Designing a Minibinder Against CheW

The target is the chemotaxis protein CheW from Pseudoroseomonas. Its binding site is formed mostly by loops and strands rich in proline, glycine, alanine and leucine.

Target sequence: MPQSSSAFHVPPARAQRILEQRTRDLAERGQVVAERPLPPMLICALGEELCGLSLEDVARVVPDGPCAPLPGAPPALLGLMGARGQAFLLLDLALALGRGQPARPGGHVLLLRHAAPRFAIRVDRVTGVQAPQSLPPDPHAGPGPLSGHALLPSAAPRPVLLGLIDTARLLHPFLPAAQTLGA

Starting binder, 65 residues with three helices: MRTIAEIAREFERDPEGFVEDYRERERAALAEADGDEADRLPPYVDGDLDVESVREALETALRLA

Computed backbone of the complex, before any changes:
């Protein structure tokens, strides 16, 4: 049985988005799954989606600012930025998650506690800090930076879906152990 | 335009000058912002920028290119 390599496979990012849409549909219909509180997380927007990061991973939130491009780097690595006396490698969260478009400029940047090197993450906007409610584990979860989903408390009649960011997985492709390429 | 390798070599020739040039570009970008947006942008150009943190970031970027 011949196998066409990439032409007939659903890419892992596309499969994840399909599953995200099904989870969102269930939440919008008011179907309650077993839930328990997670620790408070930093909530940020990417387009119409919400993402959460552990507060332990974020040192500070600052407004978006200038960035010096680094041509030849992976597309999600936007460039070099200075903040609070330190240089950061600025990542676009939307591109790092495999979206087709970058985060909107002029929003916020998350300065991460990770060092050697330091990373920062551009998002559309930080909306606040909230304690989400967990959802059952996704049996189809992949190794990517979205580790799962949760629900945010809401005054609206339907709960709001939150994508959970695993910071270590997000940074992994950009850490020194990945590859060494000469310039 | 410039490759990461060229940027890194420029930095190593004059690290303090490189940092000052970066800060001048930040100041210029802030000066071109609209009035309301300029008032909302933080002053990224305040204080010294640590040369060693720049070196570390550029070395990492070189390995990724």
């Amino acid at each position: 049985m011949p196998q066409s390599s990439s032409a007939f496979h659903v890419p892992p990012a596309r499969a994840q988005r399909i599953l995200e849409q099904r989870t969102r549909d269930l939440a919008e219909r008011g179907q309650v799954v077993a839930e328990r509180p997670l620790p408070p997380m930093l909530i940020c927007a990417l387009g119409e989606e919400l993402c959460g990061l552990s507060l332990e991973d974020v040192a500070r939130v600052v407004p978006d600012g200038p960035c010096a491009p680094l041509p030849g780097a992976p597309p999600a690595l936007l460039g070099l930025m200075g903040a609070r006396g330190q240089a950061f490698l600025l990542l676009d969260l939307a591109l790092a998650l495999g979206r087709g478009q970058p985060a909107r400029p002029g929003g916020h940047v998350l300065l991460l506690r990770h060092a050697a090197p330091r990373f920062a993450i551009r998002v559309d906007r930080v909306t606040g800090v909230q304690a989400p409610q967990s959802l059952p584990p996704d049996p189809h979860a992949g190794p990517g930076p979205l580790s799962g989903h949760a629900l945010l408390p809401s005054a609206a009649p339907r709960p709001v879906l939150l994508g959970l960011i695993d910071t270590a997985r997000l940074l992994h492709p950009f850490l020194p152990a990945a590859q060494t390429l000469g310039a | 335009m410039r490759t990461i390798a060229e940027i890194a070599r420029e930095f190593e020739r004059d690290p303090e000058g490189f940092v000052e040039d970066y800060r001048e570009r930040e100041r210029a970008a802030l000066a071109e912002a609209d009035g309301d947006e300029a008032d909302r942008l933080p002053p990224y150009v305040d204080g010294d920028l640590d040369v060693e943190s720049v070196r570390e970031a550029l070395e990492t970027a070189l390995r990724l290119a």

All structures and binding effects here come from evaluating computer-modelled interfaces, and none is measured. Each design is made from, and compared with, the best so far, called the parent sequence. Changes always refer to the binder, and CheW residues are marked as the target's.

1. Y22F+E56V. Tyr22, in helix 2, contacts target Ala68, Met81 and Gly82, hydrogen bonding to the last one's backbone. Glu56, in helix 3, touches target Ala116. The pair is predicted to strengthen binding and is kept. Phe22 loses the hydrogen bond but adds target Leu80, while Val56 adds target Pro117. Nonpolar side chains probably suit these nonpolar patches, though either change could be responsible.

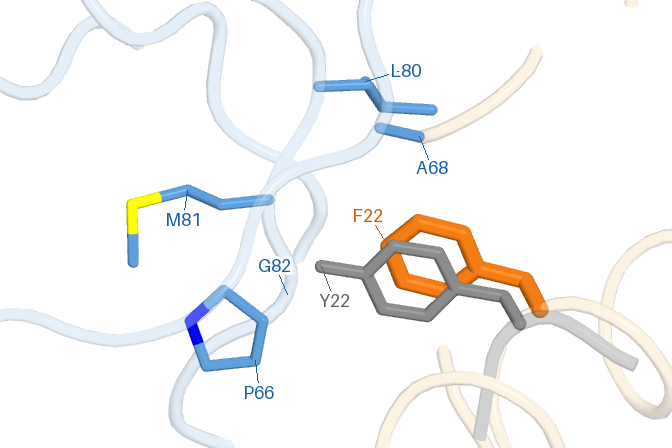
Y22F near target Ala68, Leu80, Met81 and Gly82, with the old side chain gray, the new one orange and target residues blue. Each close-up shows one of several predicted models, with close polar atoms joined by dashes; the text goes by what most predictions agree on, which may be fewer bonds.

2. S53M. Ser53, in helix 3, lies against target Gln86 and Ala87 and hydrogen bonds to the latter's backbone. The calculation strongly disfavors the change, and it is dropped. The binder can no longer be placed reliably. Methionine lacks the bonding hydroxyl and is probably too long for a spot so near the target strand.

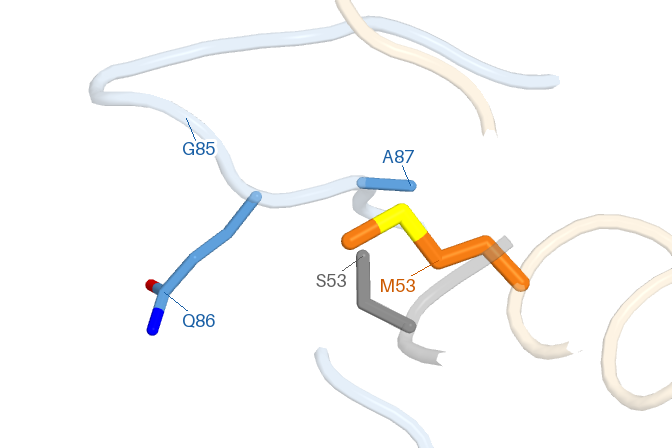
S53M beside target Gly85, Gln86 and Ala87.

3. D50G+A57Y+L64F. Loop residue Asp50 shares a backbone hydrogen bond with target Gly85. In helix 3, Ala57 meets target Leu89, and Leu64 meets target Pro74 and Phe174. The design ranks far lower and is discarded. No dependable model of the complex emerges. The rings may crowd the helix away, or glycine may loosen the loop.

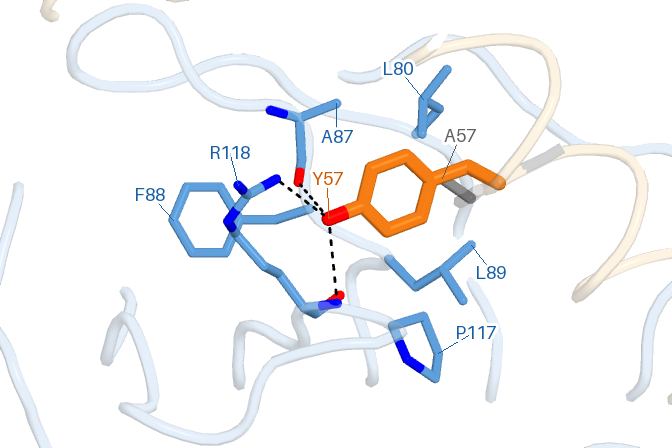
A57Y among target Leu80, Ala87, Leu89 and Pro117.

4. I7R+L49F+A57R. Ile7, in helix 1, grazes target Pro69, Leu70 and Pro71. Loop residue Leu49 contacts target Gly85 and Gln86, and Ala57 faces target Leu89. The set is predicted to destabilize the complex greatly, so the parent sequence stays. The binder's position is again uncertain. Both designs that enlarge residue 57 fare badly, suggesting limited room there, although neither isolates that change.

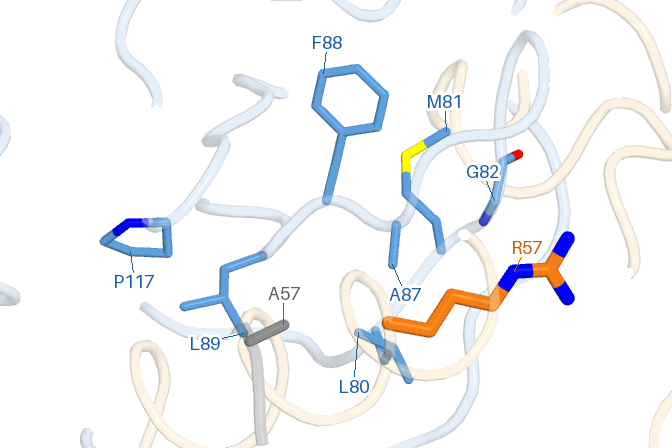
A57R, overlaid on the parent sequence's pose, near target Leu80, Ala87 and Leu89.

5. A8L+D48P+A65V. Ala8, in helix 1, has no lasting target contact. Loop residue Asp48 brushes target Gly85, and terminal Ala65 brushes target Gly72. The calculation favors this design, which becomes the parent sequence. Val65 lightly touches target Pro71, Gly72 and Ala73, and the unchanged Glu26 gains a hydrogen bond to the backbone of target Gly82. Leu8 and Pro48 add no contacts, so any contribution may be indirect, such as proline stiffening the loop.

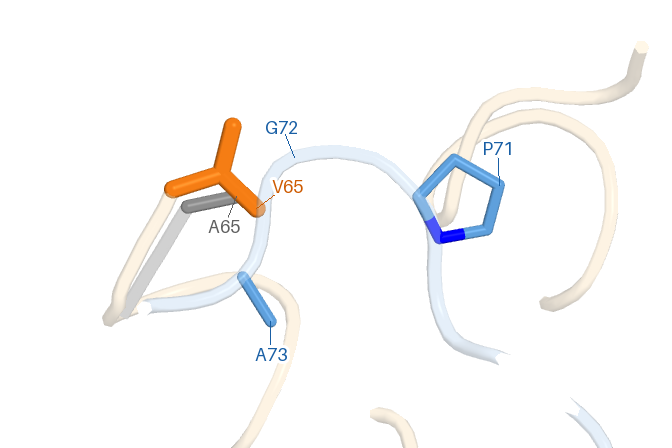
A65V beside target Pro71, Gly72 and Ala73.

6. R9A+E26Q+E37R. Only Glu26, in helix 2, steadily engages the target, through that bond to target Gly82. Arg9 lies in helix 1 and Glu37 in a loop. The changes are predicted to be helpful and are carried forward. Gln26 makes the same bond, so contacts do not explain the gain. A neutral amide may be easier to bury than a carboxylate.

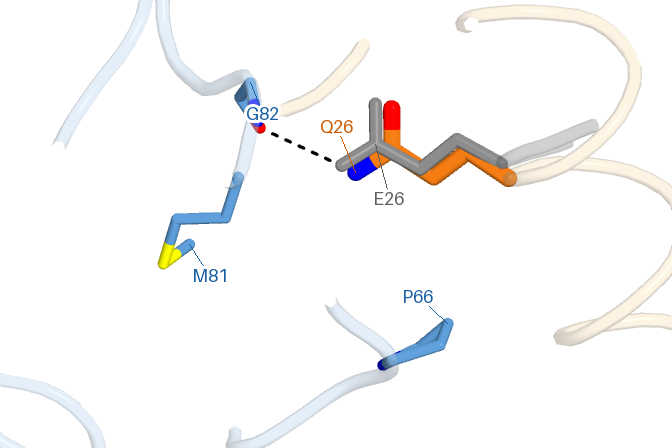
E26Q near target Pro66, Met81 and Gly82.

7. I4T. Ile4, in helix 1, rests against target Leu70 and Pro71. The change is predicted to be harmless but brings no advantage and is not kept. Thr4 hydrogen bonds to the backbone of target Pro71, and packing shifts elsewhere. The new bond may roughly repay the lost nonpolar contact.

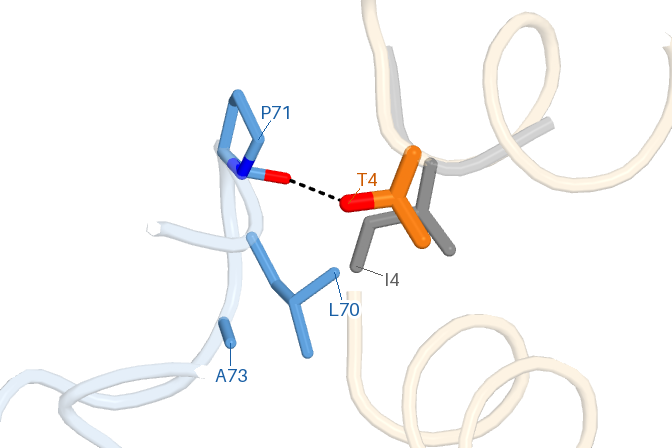
I4T beside target Leu70, Pro71 and Ala73.

8. F22I+Q26N+Y44Q. Phe22 covers target Ala68, Leu80 and Met81, and Gln26 bonds to target Gly82. Loop residue Tyr44 contacts target Val62, Pro63 and Ala83 and hydrogen bonds to the target backbone at Pro63 and Arg84. The combination is predicted to weaken binding sharply and is dropped. Ile22 only skims target Leu80, Asn26 touches target Pro66, and Gln44 retains just target Ala83. Losing both rings and these hydrogen bonds together probably explains the fall.

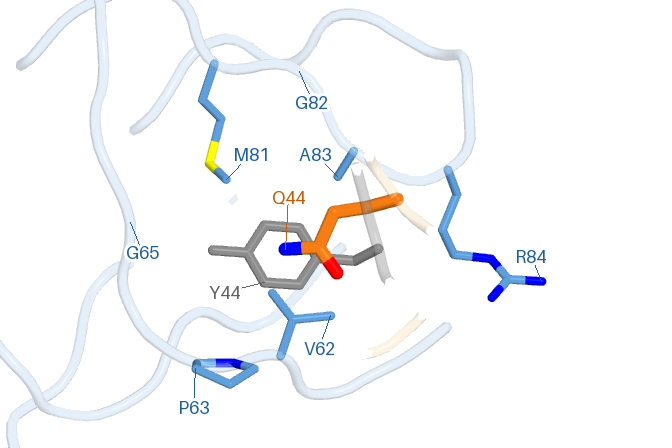
Y44Q among target Val62, Pro63, Ala83 and Arg84.

9. L30I. Leu30, in helix 2, leans on target Pro66. The design ranks higher and becomes the parent sequence. Ile30 touches the same proline, while Ser53 loses its packing against target Ala87. These contacts offer no clear explanation, though isoleucine's branching may fit the proline ring better.

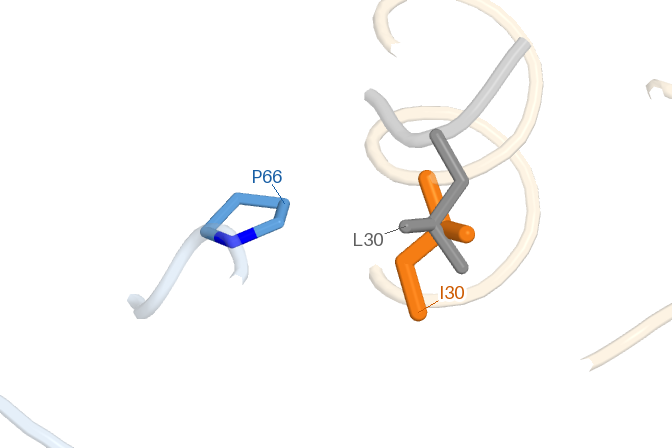
L30I next to target Pro66.

10. T3S+E24R+D50S. Thr3, near the amino terminus, and Glu24, in helix 2, lack steady target contacts, while Asp50 bonds to target Gly85. The design ranks about level, and the parent sequence stands. Ser50 keeps the bond, and Val65 settles against target Gly72. A bond between backbones plausibly has no need for aspartate's side chain.

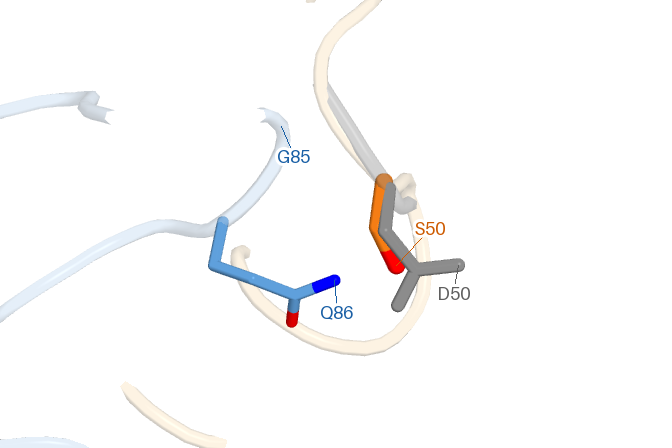
D50S beside target Gly85 and Gln86.

11. M1I. Met1, at the start of the chain, touches target Pro71. Predicted binding is essentially unchanged, and the change is not adopted. Ile1 keeps the contact, and Ser53 gains a hydrogen bond to target Gln86. Either nonpolar side chain seems able to cover the proline.

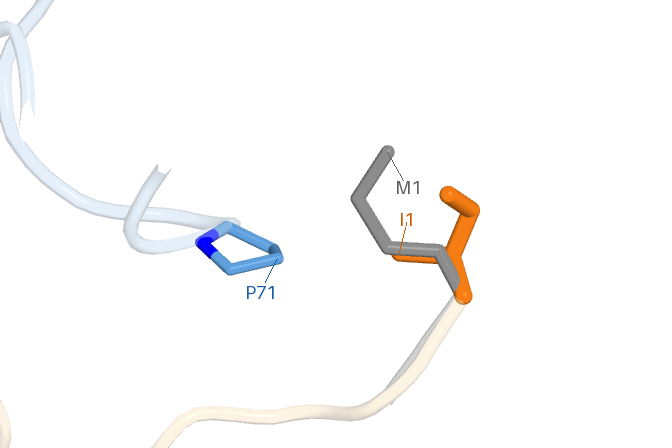
M1I next to target Pro71.

12. I4T+E24R. Ile4 contacts target Leu70 and Pro71, whereas Glu24 has no regular partner on the target. The calculation is indifferent, so neither change is kept. Thr4 again bonds to the backbone of target Pro71, and Ser53, Ala61 and Val65 gain packing. Arg24 stays out of contact, which may explain why reversing this charge is tolerated.

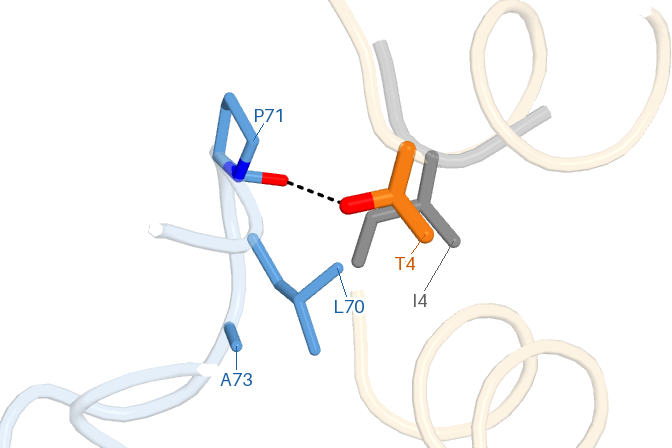
I4T with target Leu70, Pro71 and Ala73.

13. M1L+L64Y. Met1 meets target Pro71, and Leu64 nestles among target Pro74, Phe174 and Pro176. The pair is predicted to be very harmful and is discarded. Leu1 loses its contact. Tyr64 gives up target Pro176, adds target Ala73 and Leu77, and hydrogen bonds to the backbone of target Phe174. Added contacts need not mean a better fit: the ring may be too bulky, or the loss at position 1 may matter.

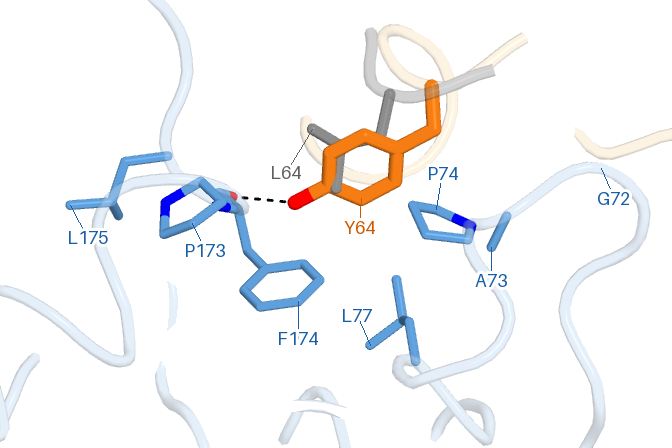
L64Y among target Ala73, Pro74, Leu77 and Phe174.

14. Q26G+R63N. Gln26 both touches and hydrogen bonds to target Gly82, and Arg63, in helix 3, lies against target Pro176. The design is disfavored by the calculation and set aside. Gly26 only grazes target Pro66, and Asn63 has no steady contact. Both seem too short to reach the former partners, and glycine may also weaken helix 2.

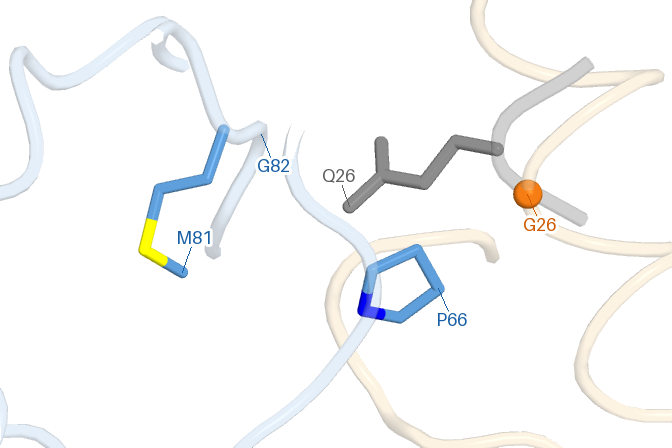
Q26G near target Pro66, Met81 and Gly82.

15. I4L+A29I. Ile4 spans target Leu70 and Pro71, and Ala29, in helix 2, touches target Pro66. The changes are predicted to destabilize the complex and are dropped. Ile29 keeps its contact, but Leu4 and Met1 both lose target Pro71, which Ile7 now meets. Poorer coverage of that proline, or crowding at position 29, could be the cause.

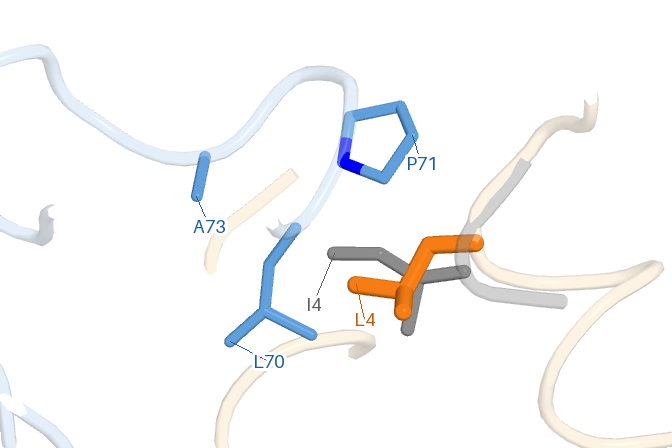
I4L beside target Leu70, Pro71 and Ala73.

16. I30R+T60I. Ile30 rests on target Pro66, and Thr60, in helix 3, sits among target Leu89, Pro117 and Pro176. The design ranks lower and is not kept. Ile60 has the same partners, while Arg30 trades the proline contact for a hydrogen bond to the backbone of target Asp64. That trade may be the cost, although isoleucine could also fit less well at position 60.

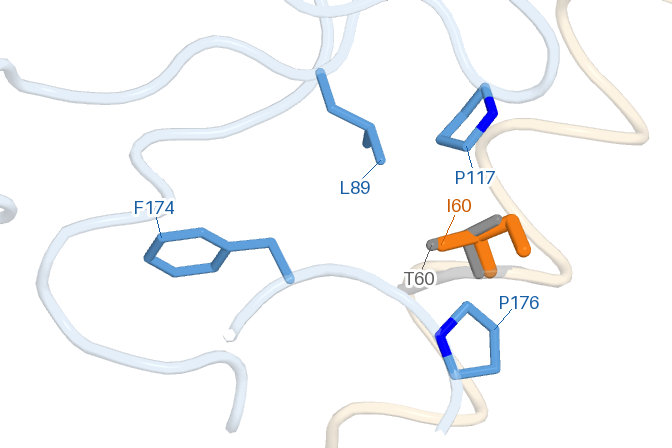
T60I among target Leu89, Pro117, Phe174 and Pro176.

17. I4T. This change is now made alone in the parent sequence carrying Ile30, where Ile4 still contacts target Leu70 and Pro71. It is predicted to be neutral and is not adopted. Thr4 bonds to the backbone of target Pro71, while Ala61 and Val65 gain packing against target Leu70 and Gly72, respectively. Gains and losses again appear to balance.

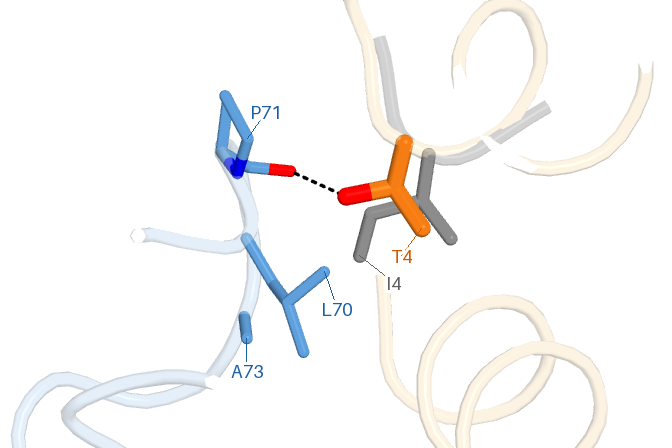
I4T near target Leu70, Pro71 and Ala73.

The best overall is design 9, which carries A8L+R9A+Y22F+E26Q+L30I+E37R+D48P+E56V+A65V. It ranks far higher than the start, and its interface is predicted with confidence.

Final sequence: MRTIAEILAEFERDPEGFVEDFRERQRAAIAEADGDRADRLPPYVDGPLDVESVRVALETALRLV

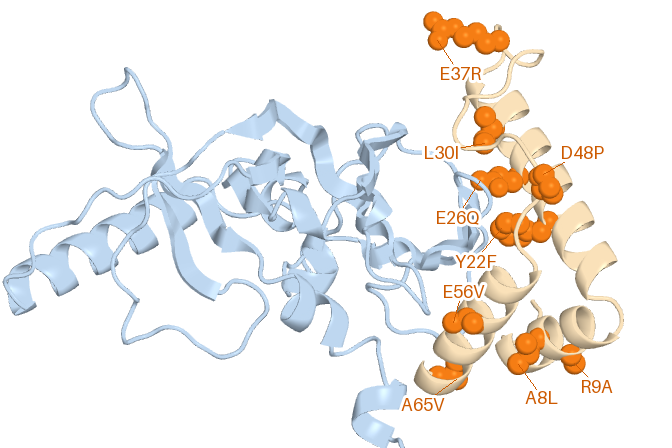
The final complex, with the target pale blue, the binder pale orange and side chains that differ from the start as orange spheres.

Against this target, the predictions favor closely fitted nonpolar side chains combined with hydrogen bonds to the target backbone. On helix 2, they favor Phe22 over target Ala68, Leu80 and Met81, Gln26 reaching target Gly82, and Ile30 against target Pro66. The following loop supplies the Tyr44 ring at target Val62 and Pro63, plus a backbone bond from aspartate or serine at position 50. Helix 3 fits with small residues at Ser53 and Ala57 and moderate ones at Val56, Thr60 and Leu64, while Arg63 reaches target Pro176. Near target Pro71, binder position 1 accepts methionine or isoleucine, and position 4 accepts isoleucine or threonine.

The predictions argue most directly against methionine at binder position 53. With less certainty, because the changes come in groups, they also disfavor bulky residues at 57, aromatic rings at 64, arginine at 30, leucine at 4, shortening 26 or 63, and removing the rings at 22 and 44.